Shaping a nanobody against a Vibrio tRNA methyltransferase

A glutamate on a strand of the target, the tRNA (adenine-N6)-methyltransferase of Vibrio, sets a negative charge beside a nonpolar run of leucine, proline and valine. A 124-residue nanobody is modelled against this site. All structures and outcomes here are a prediction model's estimates, plausible perhaps, but never measured.

Target sequence: MQHQALIERIPQLLEPDGVASFILPKAEGEDFIVLAKQAGLFVGRYCQVQPTTEKPVHRLLFELHLSPCLPVETRLVIREQQGYSEAFCQLTRDFYLKMS

Starting nanobody: QVQLVESGGGLVQAGGSLRLSCAASERPLSDYAAGWFRQAPGKEREFVAAISSSGSIIDYADSVKGRFTISRDNNKNTISLQMNSLKPEDTAVYYCAARDTRRASDGSPYPDHWGQGTQVTVSS

In silico complex, binder last:
């Protein structure tokens, strides 16, 4: 399904207080958000994901809402010099991001 | 607990401009996503504009796009709303709102702090 077609269906699939969550490569996620805003959707939580502190953001985690909200921006580093970051460990515990 | 105080409201003729300011105290506003909402008499509070803590994400209600500009100055601990080409329909109490970005357990994007509001009246 192309992003435009999916975005046009989101309002039909959500309750008024519902949230659609996405994980996309950085460039693709940025394009998706532009289209979503044009369709009247609002960015809620927005997380930029880096593999390490020395590597650039490579993925976006974000939420889209039907109702206006404030864009809460965070950054997640998956690995630090000592292993997985505290933030990544907390995220995987809460969301089961192990998708293998 | 951030405290928010709006200023800059007043009476202005249609086509005119106003600049609203929201001063934050007790906490650095750089830890917050922020925005402006407004409420006209007899209507529900409605979204006007939002800005992320870094300023990299900015959203506007369709009714104000191209006329209003939200900005933040983290050194002055303020959020501003520049309102141009004002219309009578913009008449409302304008509220500054904020959401703490560091509350890990909640993570909600909805405002958890509000100012007292400042009246904007646009006459024809």
């Amino acid at each position: 399904m192309q992003h435009q077609a999916l975005i046009e269906r989101i309002p039909q699939l959500l309750e008024p207080d519902g949230v659609a969550s996405f994980i996309l490569p950085k460039a693709e996620g940025e394009d998706f958000i532009v289209l979503a805003k044009q369709a009247g959707l609002f960015v809620g939580r927005y997380c930029q994901v880096q593999p390490t502190t020395e590597k650039p953001v490579h993925r976006l985690l974000f939420e889209l809402h039907l109702s206006p909200c404030l864009p809460v921006e965070t950054r997640l580093v998956i690995r630090e010099q000592q292993g997985y970051s505290e933030a990544f460990c907390q995220l995987t515990r809460d969301f089961y991001l192990k998708m293998s | 607990q951030v405290q928010l105080v709006e200023s800059g409201g007043g009476l202005v003729q249609a086509g005119g401009s106003l600049r609203l300011s929201c001063a934050a105290s007790e906490r650095p506003l750089s830890d917050y996503a922020a925005g402006w909402f407004r409420q006209a008499p007899g209507k529900e509070r409605e979204f006007v504009a939002a800005i992320s803590s870094s300023g990299s994400i900015i959203d506007y209600a369709d009714s104000v796009k191209g006329r209003f500009t939200i900005s933040r100055d983290n050194n002055k601990n303020t959020i501003s709303l520049q309102m141009n080409s004002l219309k009578p329909e913009d008449t409302a109490v304008y509220y500054c709102a904020a959401r703490d970005t560091r509350r890990a357990s909640d993570g909600s994007p909805y405002p958890d702090h509000w100012g007292q509001g400042t009246q904007v009246t646009v006459s024809s």

Numbering is sequential along each chain and follows no antibody scheme. At the start, the binder's CDR2 loop offers hydrogen bonds from Ser52, Ser54 and Ser56 to that glutamate, Glu73, while CDR3 lies across target Cys69, Leu70 and Val72. Each mutant is compared with the parent, the best design so far, and its mutations are kept only if it ranks better.

What happens when binder Ile57 goes to Leu and Tyr110 to Thr?

Result: The ranking hardly moves, and the parent stays. Leu57 meets target Tyr46 and Pro71 just as isoleucine does. Thr110 gives up the tyrosine's contact with target Cys69, while the backbone of binder Ala104 gains a hydrogen bond to target Arg45.

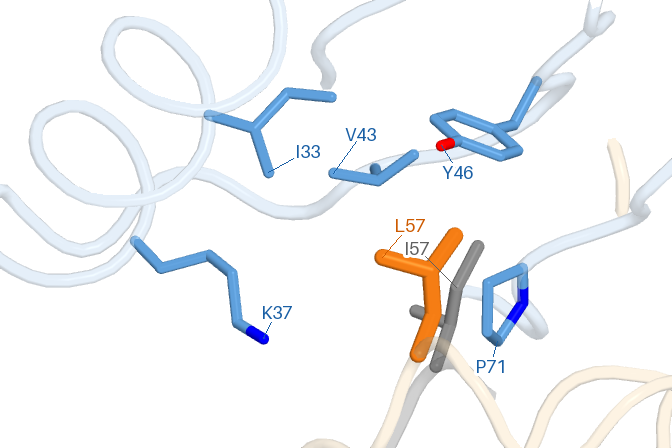
Ile57 to Leu, with the old side chain gray, the new one orange, and target Ile33, Lys37, Val43, Tyr46 and Pro71 blue. In every panel, a dashed line is a polar contact in that particular model; the text follows the consensus of the predictions, so the two can differ.

What about binder Ser56 to Arg with Ser108 to Phe?

Result: The modelled interface improves, making this mutant the parent. Arg56 turns the serine's hydrogen bond with target Glu73 into a salt bridge, lies against Tyr46 and hydrogen-bonds to Gln48, despite the target's positive Arg75 nearby. Where Ser108 only grazes target Val72, Phe108 covers His65, Ser67 and Cys69, and binder Tyr110 leaves Cys69. Charge pairing, added burial or both could be responsible.

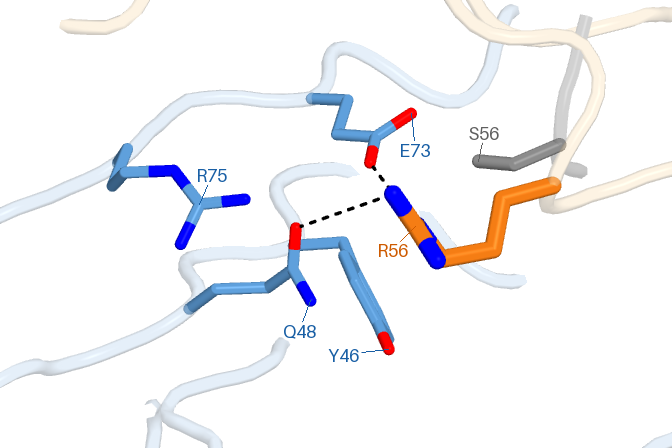
Ser56 to Arg, with target Tyr46, Gln48, Glu73 and Arg75.

How does the binder fare with Ala33 to Lys and Pro109 to Leu?

Result: It ranks far worse, and the model cannot place it reliably. In the parent, Ala33 of CDR1 rests on target Leu70 and Val72. Pro109 fits against target Gly44, His65 and Cys69, with a hydrogen bond between its backbone and that of Leu70. Either larger side chain might crowd this snug region.

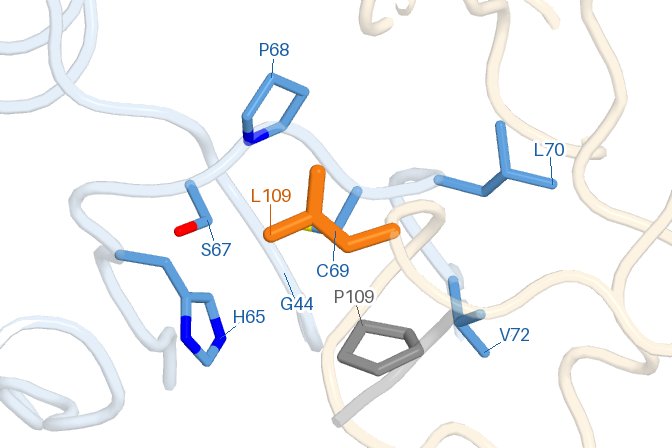
Pro109 to Leu, laid onto the parent's pose, with target Gly44, His65, Cys69 and Leu70.

Does binder Tyr110 to Phe make a difference?

Result: The mutation is predicted to be harmless, but brings no gain. Neither ring holds a steady contact with the target, so the hydroxyl probably has little to do at this interface.

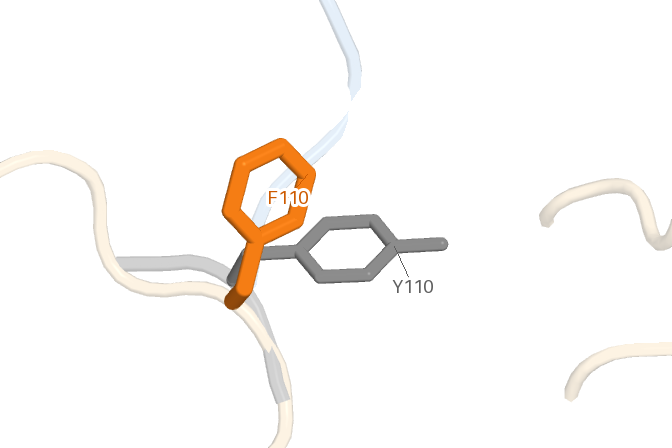
Tyr110 to Phe, with no target residue near enough to draw.

What comes of binder Ser54 to His and Thr101 to Tyr?

Result: The mutant ranks level with the parent. His54 still hydrogen-bonds to target Glu73, now through backbone. In CDR3, Tyr101 trades the threonine's packing on target Val72 for a light brush along Val72, Glu73 and Thr74. New contacts, binder Ile57 with target Ile33 and binder Ala104 with target Arg45, may compensate.

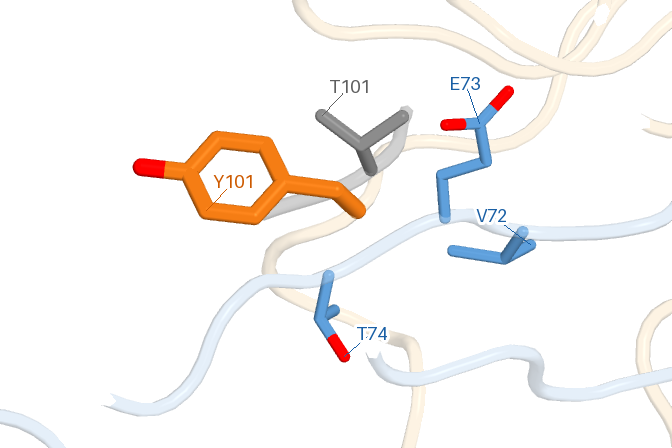
Thr101 to Tyr, with target Val72, Glu73 and Thr74.

And binder Ile57 to Phe, on its own?

Result: This is predicted to be helpful, and Phe57 joins the parent. The ring keeps the isoleucine's contacts with target Val43, Tyr46 and Pro71 and extends to Glu73, which also gains a backbone hydrogen bond from binder Ser53. Binder Phe47 leaves target Phe42, and binder Ala50 leaves target Pro71. A broad nonpolar ring seems to fill this patch better than a branched chain.

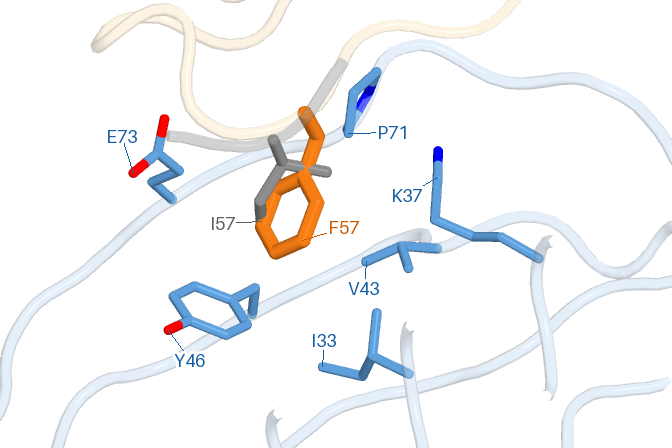
Ile57 to Phe, with target Val43, Tyr46, Pro71 and Glu73.

What if binder Phe57 returns to Ile and Phe108 to Ser?

Result: The modelled interface deteriorates. Ile57 no longer reaches target Glu73, binder Ser53 loses its bond there, and Ser108 abandons target His65, Ser67, Pro68 and Cys69. Earlier contacts of binder Phe47, Ala50 and Tyr110 return without making up the loss. The change at 57 could explain this alone, leaving the worth of Phe108 unsettled.

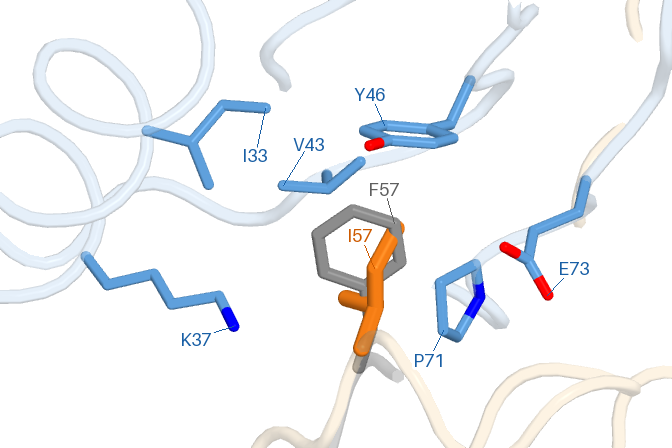
Phe57 to Ile, with target Val43, Tyr46, Pro71 and Glu73.

What does binder Pro109 to Phe do?

Result: By the model, the mutant is less likely to bind. Phe109 merely skims target Pro68, losing the proline's packing on Gly44, His65 and Cys69 and its backbone bond to Leu70. Binder Phe108 also slips off target Ser67, and binder Ser53 loses its bond to Glu73. Proline's compact, rigid ring probably holds CDR3 in a shape that fits.

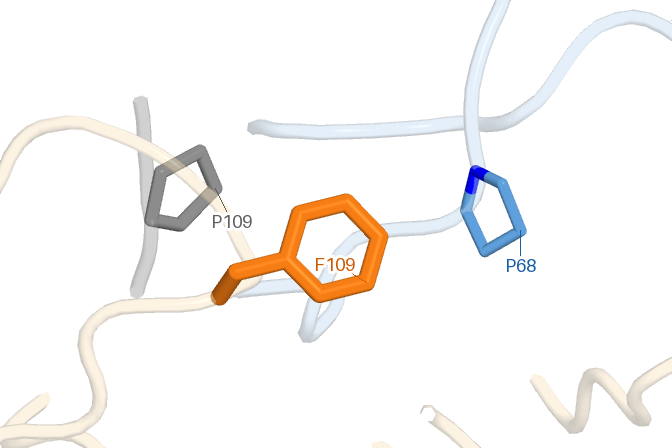
Pro109 to Phe, with the parent laid onto the new pose beside target Pro68.

How do binder Ala50 to Tyr and Ser53 to Asn turn out?

Result: The ranking is essentially unchanged. Tyr50 spreads from target Leu70 onto Pro68, Cys69 and Pro71, while Asn53 touches Glu73 and hydrogen-bonds to its backbone. However, binder Phe108 loses target Ser67, and binder Pro109 loses target Gly44 and Cys69. Gains in CDR2 may be paid for in CDR3.

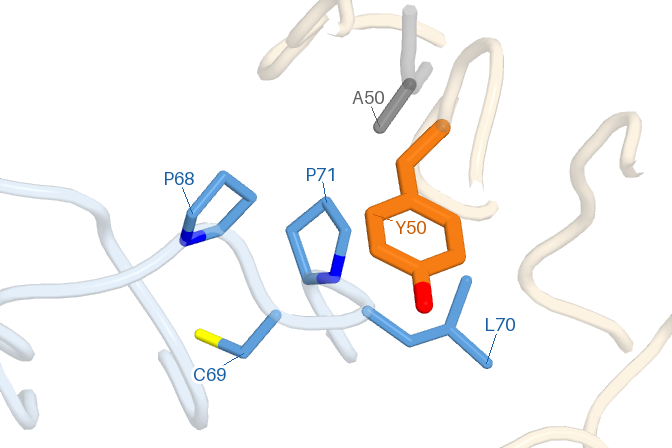
Ala50 to Tyr, with target Pro68, Cys69, Leu70 and Pro71.

What follows from binder Arg56 to Asn with Pro109 to Gly?

Result: The pair is expected to hurt badly. Asn56 has no salt bridge with target Glu73 and no packing on Tyr46. Gly109 keeps the backbone bond to target Leu70 but none of the proline's packing, and binder Ala50, Ser53 and Asp59 also lose contacts. Lost charge and a looser loop are both plausible causes.

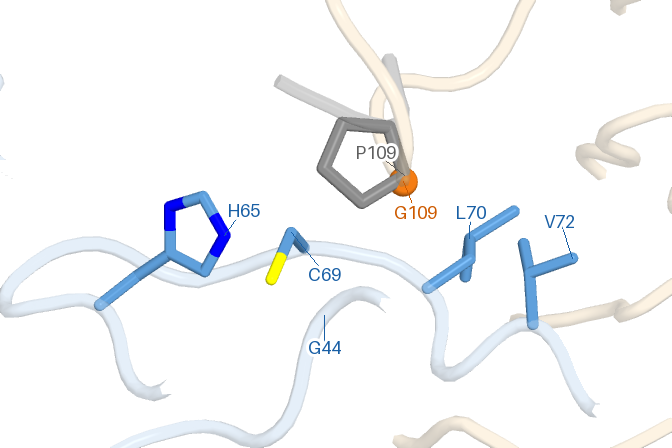
Pro109 to Gly, with target Gly44, His65, Cys69, Leu70 and Val72.

Where do binder Ile51 to Phe and Ala98 to Val leave the design?

Result: It ranks worse. Before and after, position 51 scarcely reaches target Pro71, and position 98 scarcely reaches Leu70. Binder Phe47 gains target Cys69, while binder Ser53 loses its bond to Glu73. These contacts do not clearly explain the decline.

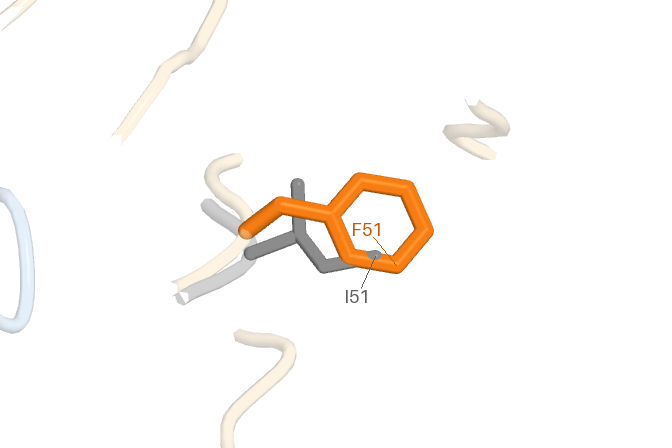
Ile51 to Phe, with no target residue near enough to draw.

What is the effect of binder Ala97 to Val?

Result: It is predicted to be harmless, and the parent stands. At the base of CDR3, valine settles against target Leu70, which alanine only brushes, but binder Pro109 loses target Gly44. The two shifts may cancel.

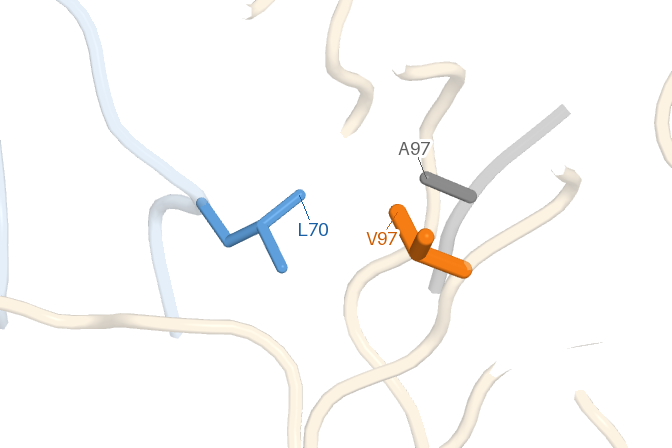
Ala97 to Val, with target Leu70.

How about binder Phe57 to Tyr together with Pro109 to Gly?

Result: The model finds this mutant much less likely to bind and gives it no dependable placement. The mutations alter both the ring on target Val43, Tyr46 and Pro71 and the proline on His65 and Cys69. With no new contacts to read, the cause stays open.

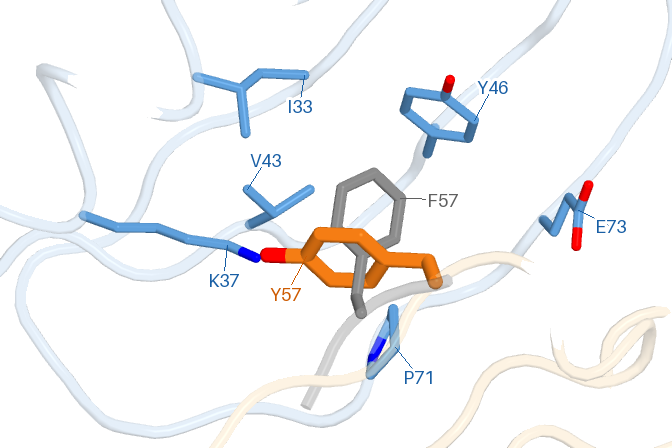
Phe57 to Tyr, with target Ile33, Lys37, Val43, Tyr46, Pro71 and Glu73.

What happens with binder Ser52 to Trp?

Result: The modelled interface deteriorates sharply. Tryptophan adds packing on target Val43 and Tyr46 but loses the serine's hydrogen bond to Glu73. Binder Phe57 loses Val43, binder Ala50 loses Leu70, and the salt bridge of binder Arg56 moves from target Glu73 to Glu30. Although binder Ser53 gains a hydrogen bond to Glu73, the bulky ring appears to displace well-placed neighbours.

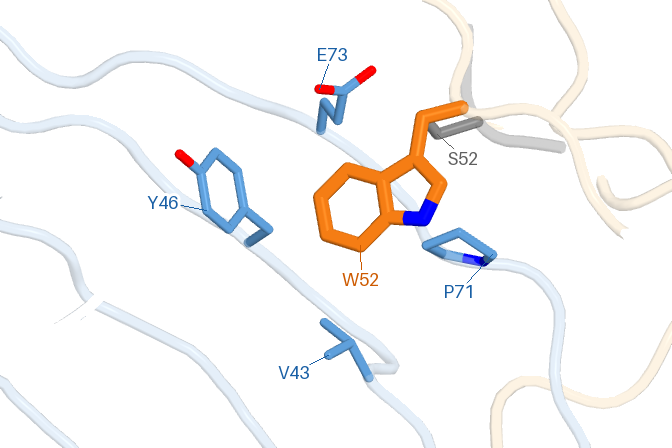
Ser52 to Trp, with target Val43, Tyr46, Pro71 and Glu73.

What does binder Phe57 to Tyr do alone?

Result: It is predicted to be very harmful. Tyr57 hydrogen-bonds to target Tyr46 and reaches Ile33, but leaves Val43 and Glu73, and the backbone bond of binder Ser53 to Glu73 disappears. Accommodating a polar hydroxyl probably shifts the ring off its nonpolar seat. This mutation could therefore account for the poor showing of its earlier pairing with Gly109.

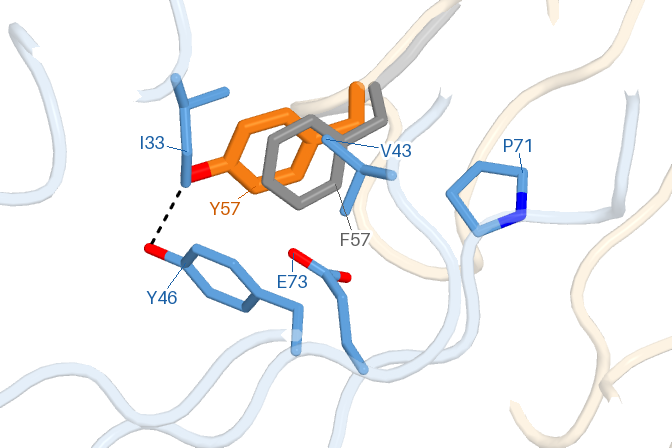
Phe57 to Tyr, with target Ile33, Val43, Tyr46, Pro71 and Glu73.

How does binder Phe108 to Leu with Pro109 to Tyr compare?

Result: The mutant ranks worse. Tyr109 keeps the proline's contacts, adds target Arg45 and Val72, and hydrogen-bonds to Glu63. Leu108, though, has no lasting hold where phenylalanine covers target His65 and Ser67 through Cys69. Losing that ring, or the proline's rigidity, may outweigh the additions.

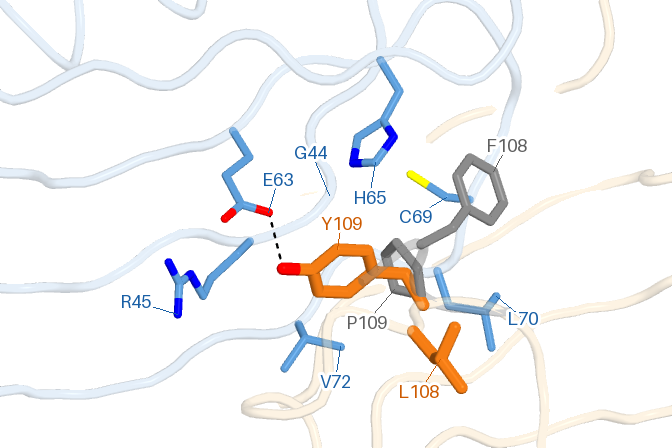
Pro109 to Tyr and Phe108 to Leu, with target Gly44, Arg45, Glu63, His65, Cys69, Leu70 and Val72.

Does binder Ser53 to Gly matter?

Result: The modelled interface is about as good as before, and the mutation is not kept. Position 53 bonds to target Glu73 through its backbone, which glycine does too, so the side chain seems dispensable.

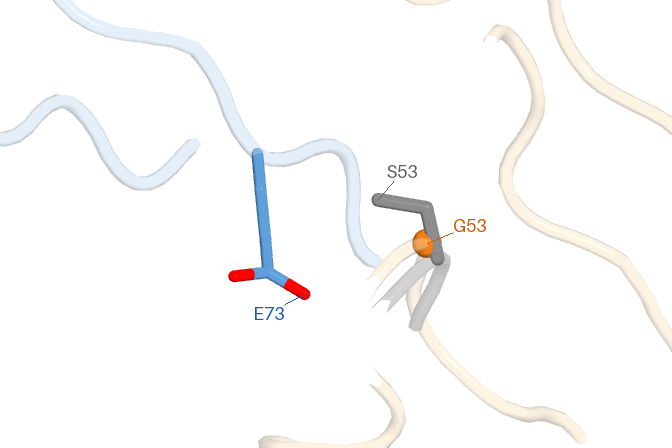
Ser53 to Gly, with target Glu73.

What comes of binder Thr101 to Ala and Asp106 to Asn?

Result: The mutant ranks better and becomes the parent. Ala101 rests on target Val72 as threonine does, and neither residue at 106 engages the target steadily. The contacts do not explain the gain, and neither mutation can be credited separately.

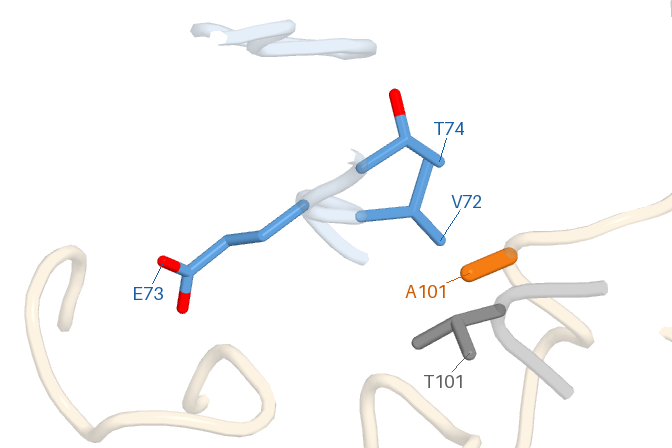
Thr101 to Ala, with target Val72, Glu73 and Thr74.

The best design overall carries Ser56 to Arg, Ile57 to Phe, Thr101 to Ala, Asp106 to Asn and Ser108 to Phe. It ranks far better than the start, and its interface is predicted with confidence.

Final nanobody: QVQLVESGGGLVQAGGSLRLSCAASERPLSDYAAGWFRQAPGKEREFVAAISSSGRFIDYADSVKGRFTISRDNNKNTISLQMNSLKPEDTAVYYCAARDARRASNGFPYPDHWGQGTQVTVSS

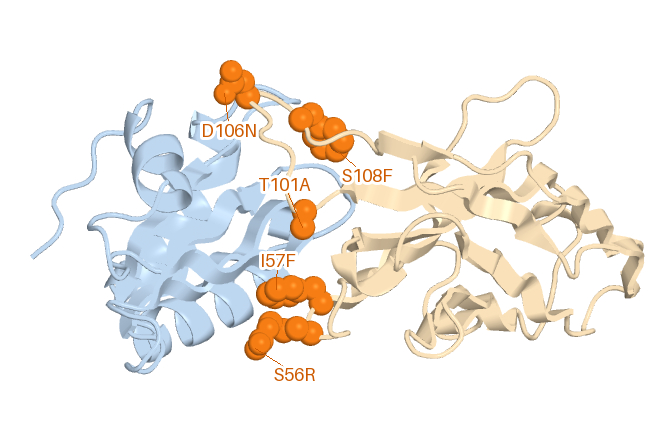
The final complex, with the target pale blue, the binder pale orange and the side chains that differ from the start as orange spheres.

What, then, does this target want from a binder? The predictions favor surrounding target Glu73 with hydrogen bonds from binder Ser52, Ser54 and the backbone at 53, plus a positive arginine at 56. Beside these, they favor phenylalanine at 57 on target Val43, Tyr46 and Pro71, the one gain traced to a single mutation.

In CDR3 they favor proline at 109, and probably phenylalanine at 108, against target His65 and Cys69. Binder Ala33, Ala50, Arg99, Ala101 and Pro111 cover the nonpolar stretch from target Leu70 to Val72, while binder Asp59 pairs with target Lys37. Binder positions 53 and 110 appear tolerant.

The predictions argue against a hydroxyl on the ring at 57, a bulky residue at 52, and replacing Pro109, though only phenylalanine is tried there alone. Larger side chains often touch more of this target without ranking better, apparently because their neighbours lose contact in exchange.